The target is a flavodoxin domain-containing protein from Eubacteriales, with the sequence: MKINAIVYTSNTGYTAQYAKMLGENTGLPVYTLAEAKGKLAGGDGIVYLGWLMAGMVKDYKKAAKRYNITAVCSVGMNPTGTQTQEVRNSNKIPENVPVFTLQGGYDYDRLRGINKFLMSIVSKILIKKISDNPNKTESDKEILDMLINGGSLVREENLAAVTDWLKKNGICNKP

The starting design is a minibinder of 66 residues: QSLRELHGDIADALFNGSRDYTYIAELIRRFIRLALDDPGEAESLISIVEKAVKEQMEKLAAEASQ

Predicted complex (target, then binder):
């Protein structure tokens, strides 16, 4: 299997962060879907990353028409490794193409109007429930900090399954 | 579906600009019912959310007819 590049579509920057990390870990070039037109030939093998909404991976179908997608990474607010089957089903990703779901982060400064109001309601409830838990894990403390202050849950450890798969396919610059 | 998963799905929809407020409201309703022990408090807060969602959907419908 030949993988020529990492290609992504980002909205809030978290997908771009994962794509960059993956490029550094693998030595593969990293392009946005728009940049890839000038850099890749039709049918070239790619790892595709896109942000997630209602199970849909942004621009997946557009990327699949142009390139040979060897693996799909979604970036969303849910914990890494969850929703994998929902993402596969919603996007009709072939069974032979692995799907990896990655947790991104929150950018409260982007929210306006009703969306900010609605998000504040559900976040306040979750903050209280986590804060009231006397047995917080380190993951709980990180999520709590993100819920209060905003920020990223992008972590290199979340790419472990992706990098392991790439190693099994002969792609890794790091032992 | 866990409370944190519902929160994540709500966040995905709101941060990425979904205009499907019926879907958003359904997720928030499930979240509130799962999170709050007192059904009266849950239904009161849901009513506030659904009023706000209704007003937004009316606003979007009005914008579409311009």
């Amino acid at each position: 299997m030949k993988i020529n590049a990492i290609v992504y579509t980002s909205n809030t920057g978290y997908t771009a962060q994962y794509a960059k990390m993956l490029g550094e870990n693998t030595g593969l070039p990293v392009y946005t879907l728009a940049e890839a037109k000038g850099k890749l030939a039709g049918g070239d093998g790619i790892v595709y990353l896109g942000w997630l909404m209602a199970g849909m991976v942004k621009d997946y179908k557009k990327a699949a028409k142009r390139y040979n997608i060897t693996a799909v990474c979604s970036v969303g607010m849910n914990p890494t490794g969850t929703q994998t089957q929902e993402v596969r089903n919603s996007n009709k990703i072939p069974e032979n193409v692995p799907v990896f779901t990655l947790q991104g982060g929150y950018d409260y400064d982007r929210l306006r109007g009703i969306n900010k109001f609605l998000m504040s309601i559900v976040s306040k409830i979750l903050i209280k429930k986590i804060s009231d838990n006397p047995n917080k894990t380190e993951s709980d403390k990180e999520i709590l900090d993100m819920l209060i202050n905003g920020g990223s849950l992008v972590r290199e450890e979340n790419l472990a399954a992706v990098t392991d798969w790439l190693k099994k396919n002969g792609i890794c610059n790091k032992p | 579906q866990s409370l944190r998963e519902l929160h994540g799905d709500i966040a995905d929809a709101l941060f990425n600009g979904s205009r499907d407020y019926t879907y958003i409201a359904e997720l928030i309703r499930r979240f509130i019912r799962l999170a709050l022990d007192d059904p009266g408090e849950a239904e009161s807060l849901i009513s506030i959310v659904e009023k706000a969602v209704k007003e937004q959907m009316e606003k979007l419908a009005a914008e579409a007819s311009q």

The site has a largely hydrophobic helical stretch, running from I114 to K129 of the target, and a neighbouring set of loops and strands that includes W51 to A54, G76 to N78, and Y106. The binder's first helix spans both regions, while its second and third lie mainly against the helical stretch. All structures and effects described here are computational predictions, assessed at the interface, and none has been measured. Each variant is compared with the template, meaning the best design up to that point.

The first replacement is R4M, in helix 1. Of the two designs, the variant is predicted to be the better binder. The arginine rests against target L126 and I143 and forms a salt bridge with D140. Methionine keeps the hydrophobic contacts and gives up the bridge, while binder H7 loses its links to target M119 and S123. An uncharged side chain probably suits this nonpolar patch well enough to outweigh those losses. R4M enters the template.

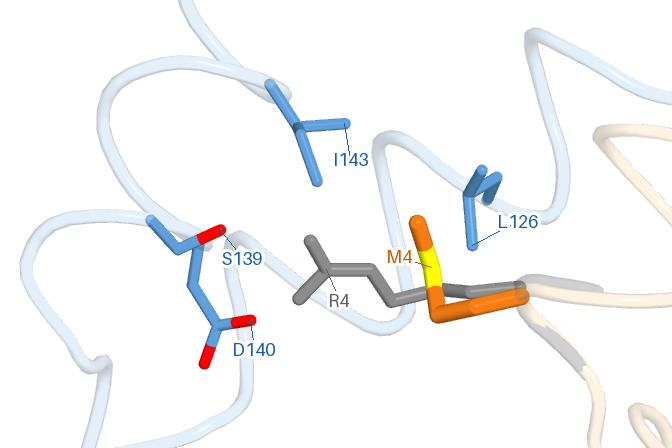
R4M beside target L126, D140 and I143, with the old side chain in gray, the new one in orange and target residues in blue. Dashes in these pictures mark polar contacts in a single prediction; the discussion ignores those that don't recur across predictions.

With G8R, D9P, F15M and A52N, the binder's predicted hold on the target loosens. Proline at position 9 forfeits hydrogen bonds to target N78 and Q83, and may distort helix 1, since binder D12 and N16 also lose hydrogen bonds. Methionine at 15 covers less than phenylalanine did, missing target Y108 and M119, while positions 8 and 52 change little in their contacts. No single cause can be isolated, and the template stands.

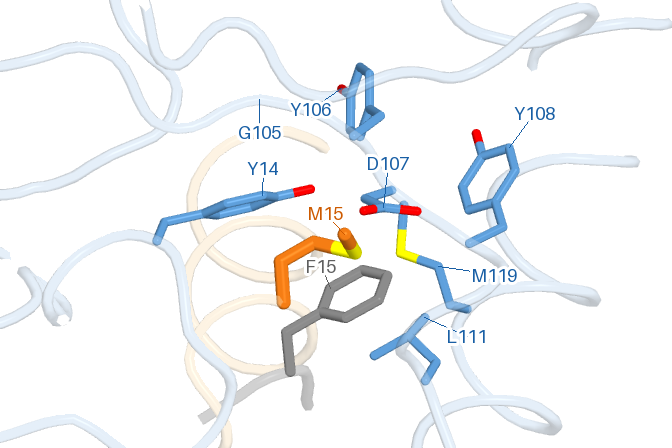
F15M among target Y106, D107, Y108, L111 and M119.

Computed binding strength for the I28R variant, altered in helix 2, is far lower than for the template. Isoleucine fits against target L118 and V122, whereas arginine retains only V122, and binder L45 loses target I121. Contacts gained in helix 1 do not compensate. The likely cost is that of placing a long, charged side chain between hydrophobic surfaces, where it is poorly solvated. I28 is retained.

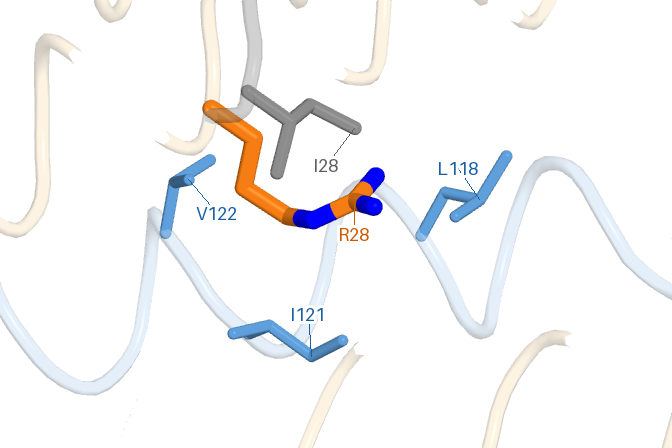
I28R with target L118, I121 and V122.

The next variant combines H7F, D9N, A13L and Q56N, and its predicted binding is enhanced. Histidine at 7 reaches target L126 and L147; phenylalanine adds M77, M119, V122 and M146, a nonpolar environment well suited to its ring. Leucine at 13 settles against target M53 and A54, where alanine only grazed M53. Asparagine at 9 keeps the hydrogen bond to target Q83 but not N78, and position 56 still meets I114. Fuller hydrophobic packing plausibly explains the gain, though the credit cannot be divided. All four replacements are carried forward.

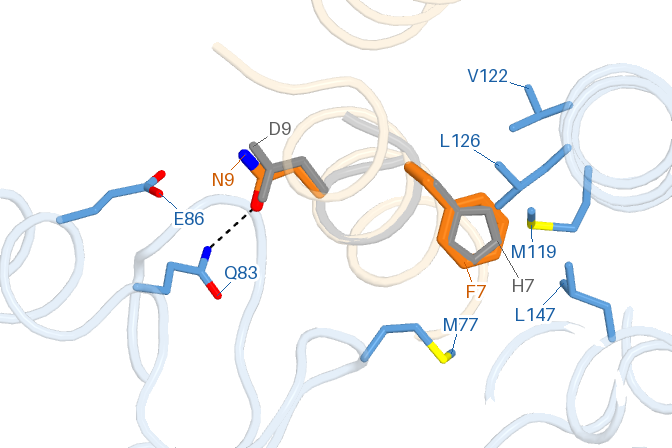
H7F and D9N with target M77, Q83, M119, V122, L126 and L147.

The binder bearing F15Y, L45W and N56I underperforms the template in the prediction. Tyrosine at 15 adds hydrogen bonds to the backbone of target D107 and Y108, although it no longer packs against Y108. In helix 3, tryptophan at 45 adds target K124 to I121 and I125, and isoleucine at 56 stays on I114. The contacts, which if anything broaden, do not explain the decline. The template is kept.

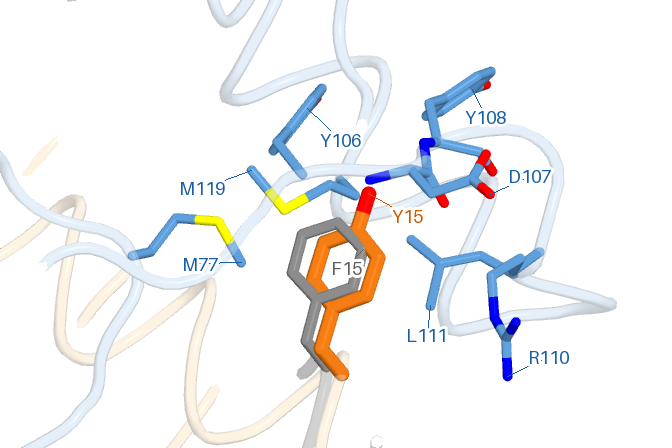
F15Y with target M77, Y106, D107, Y108 and L111.

Between the template and the Y23R variant, neither is predicted to be the better binder. This helix 2 tyrosine only brushes target A54, and arginine finds no lasting partner. The position appears too peripheral for the exchange to matter, and the template keeps Y23.

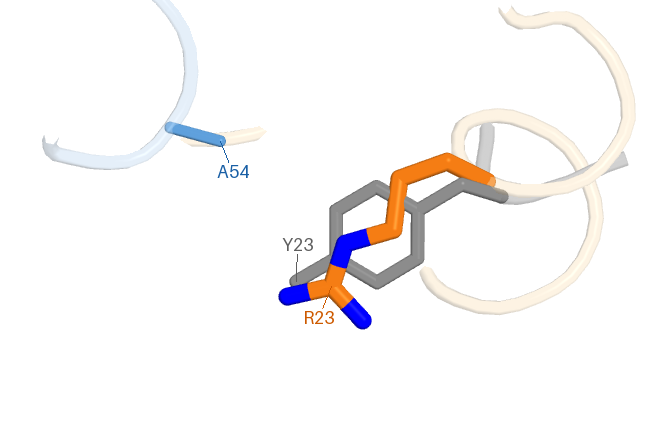
Y23R near target A54.

With N9Y, the modelled hold on the target is essentially unchanged. The asparagine's hydrogen bond to target Q83 gives way to one from tyrosine to E86, along with packing against A54. One polar contact seems to substitute for another, and N9 remains.

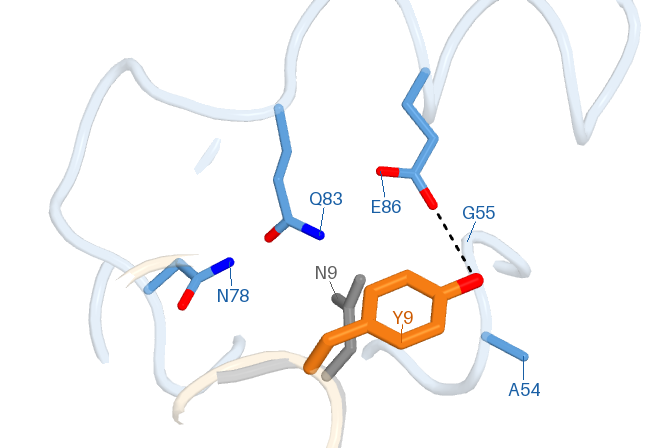
N9Y with target A54, Q83 and E86.

For the variant with L13D, F15L and Y23R, predicted binding strength is higher than for the template. Aspartate at 13 trades packing against target M53 and A54 for a hydrogen bond to the A54 backbone, presumably accepted from its amide NH. Leucine at 15 keeps only target Y106 and L111 from the phenylalanine's broad footprint. Arginine at 23 now lies against A54, while binder N9 regains target N78 and binder N16 gains M53. Since Y23R was neutral alone, the helix 1 replacements are the likelier source of the gain, but all three join the template.

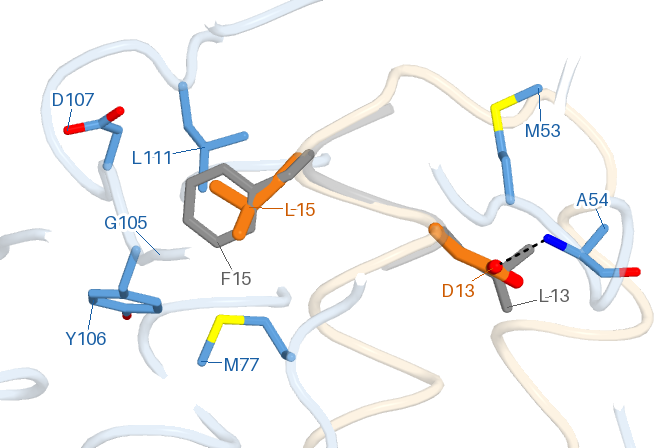
F15L and L13D with target M53, A54, Y106 and L111.

When D12Y, L14K and N56F are introduced together, predicted binding is greatly diminished. Tyrosine at 12 finds packing against target W51, V75 and M77, but sacrifices the aspartate's hydrogen bond to the M77 backbone. Lysine at 14 still hydrogen-bonds to target N115, yet loses L118 and brings a charge next to M119. Phenylalanine at 56 stays against target I114. Either helix 1 replacement could account for the drop, and none of the three is kept.

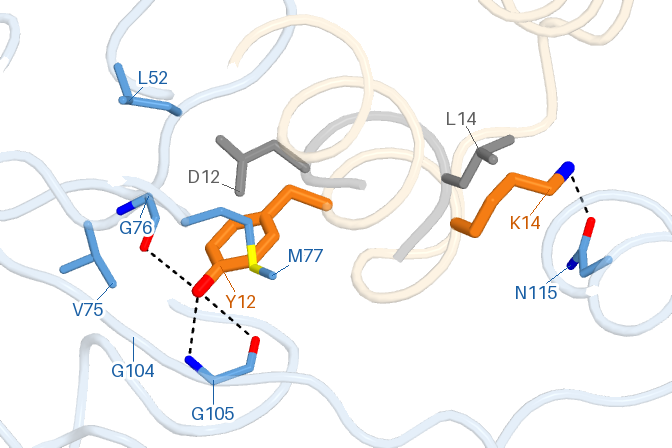
D12Y and L14K with target L52, G76, M77 and N115.

The binder bearing D12V, D13I, L14D and N16F is predicted to fall far short of the template. These replacements reverse the pattern of polarity along this part of helix 1. The hydrophobic residues at 12, 13 and 16 touch target W51 or M53 but cannot supply the hydrogen bonds to N11 and to the backbone of M77, A54 and L52. Aspartate at 14 loses target L118, and binder N9 loses its hydrogen bonds as well. Nonpolar contact is apparently a poor substitute for this network, and the template stands.

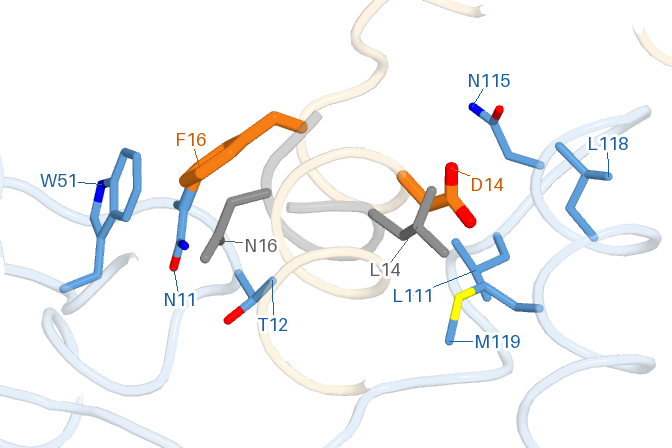
L14D and N16F with target N11, W51, N115, L118 and M119.

Of the template and the Y21W variant, neither emerges as the stronger predicted binder. The helix 2 tyrosine lies against target I114, N115 and L118 and hydrogen-bonds to N115, whereas tryptophan keeps only I114. The contacts do not explain why this costs so little, but the hydrogen bond seems dispensable. Y21 is retained.

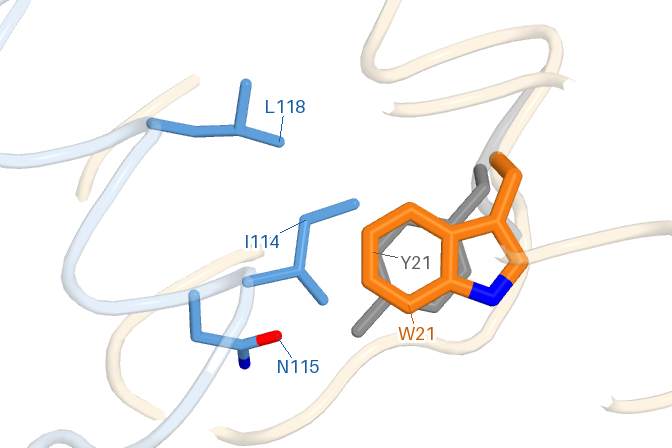
Y21W with target I114, N115 and L118.

With A11S, L14F, N16R and L36P, the computed hold on the target loosens sharply. Serine at 11 puts a hydroxyl against target M77 and M119. Phenylalanine at 14 keeps the leucine's hydrophobic neighbours, but the backbone hydrogen bond to target N115 disappears. Arginine at 16 bonds to target T12 in place of N11 and the L52 backbone. Proline at 36, in a loop, is as marginal to the interface as the leucine was. Larger side chains may unseat helix 1, although the effects cannot be separated. The template is unchanged.

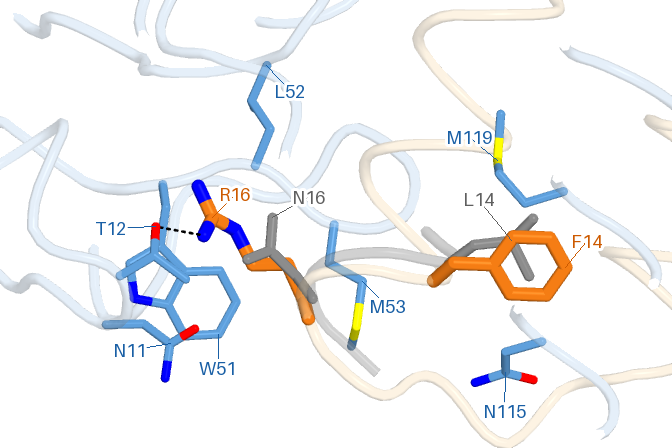
N16R and L14F with target N11, T12, L52, N115 and M119.

Binding strength for the variant with E5Q, G8V and A52V is predicted to be lower than for the template. Glutamine at 5 removes a like charge near target E86, valine at 8 presses against M77 and N78, and valine at 52 adds I114 to F117. Each looks reasonable, yet binder N9 loses its hydrogen bonds to target N78 and Q83, and binder L3 loses L126. Added bulk at 8 may displace the helix. The replacements are discarded.

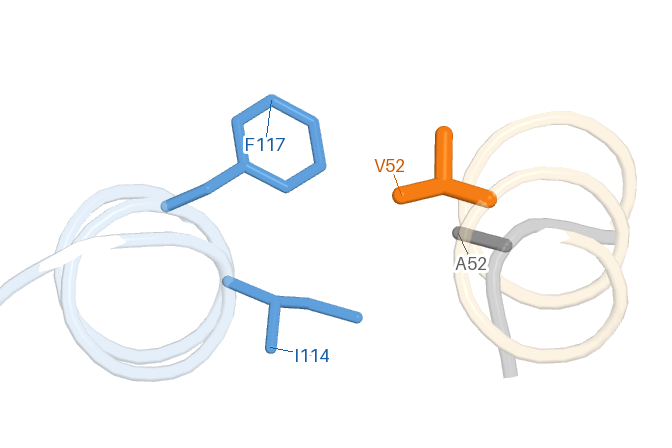
A52V with target I114 and F117.

In the D13Y variant, predicted target binding is diminished. Tyrosine rests against target M53 and A54, much as leucine once did, but the hydrogen bond to the A54 backbone is gone. Binder N16 and R23 also lose contact with those residues. This single replacement suggests that a short acceptor serves the position better than a bulky ring, and D13 stays.

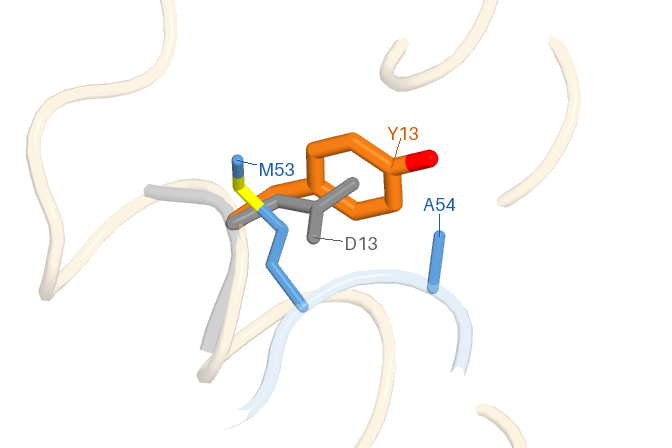
D13Y with target M53 and A54.

The binder bearing L15A is expected to perform like the template. Leucine's packing against target Y106 and L111 dwindles to a glancing contact with alanine. That packing seems to contribute little, consistent with the earlier improvement in which phenylalanine was given up here. The template keeps L15.

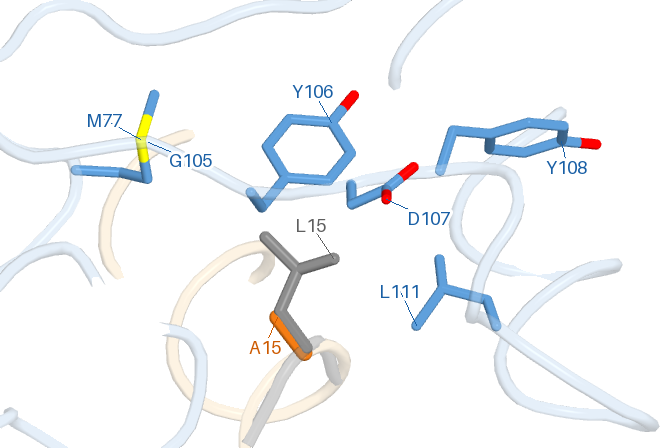
L15A with target Y106 and L111.

Of the template and the variant with Q1R, E5K, D13N and N56M, the template is by far the better predicted binder. Position 1 remains away from the target, and position 56 stays against I114. Lysine at 5 turns the repulsion with target E86 into a salt bridge, but asparagine at 13 fails to keep the hydrogen bond to the A54 backbone. That loss echoes D13Y, though it may not explain so large a drop. None of these replacements is adopted.

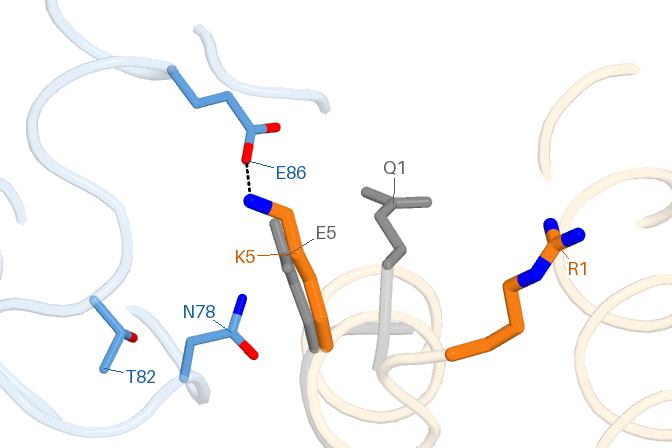
E5K and Q1R with target N78, T82 and E86.

The best design overall is therefore the template established by L13D, F15L and Y23R. Relative to the start it carries R4M, H7F, D9N, A13D, F15L, Y23R and Q56N, and it is predicted to bind far better, with a confidently modelled interface. Its sequence is: QSLMELFGNIADDLLNGSRDYTRIAELIRRFIRLALDDPGEAESLISIVEKAVKENMEKLAAEASQ

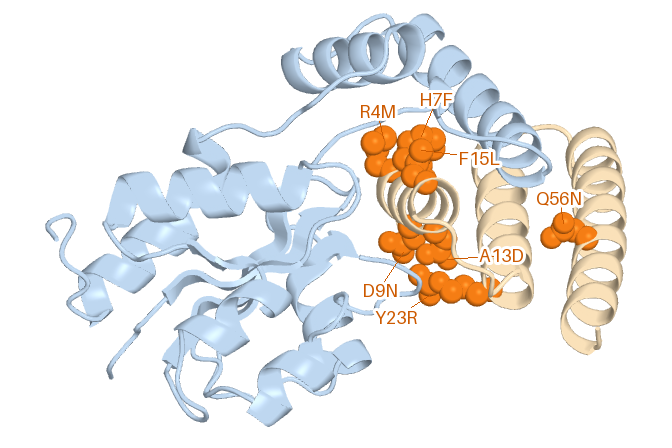
The final complex, with the target in pale blue, the binder in pale orange and side chains that differ from the start as orange spheres.

Against the target's helical face, from L118 to L126 and on to I143 and L147, the predictions favor hydrophobic binder residues: methionine at 4, phenylalanine at 7, leucine at 14 and isoleucine at 28. Against the loops and strands they favor short polar side chains, with aspartates at 12 and 13 bonded to the backbone of target M77 and A54, and asparagine at 16 bonded to N11 and L52. Positions 4, 13 and 28 are supported by single replacements, and the others only by combinations. Binder positions 9, 15, 21 and 23 tolerate some variation. The predictions argue against charge at 28 and bulk at 13 and, less directly, against charge at 14, proline within helix 1, and trading the hydrogen bonds of the polar cluster for additional packing.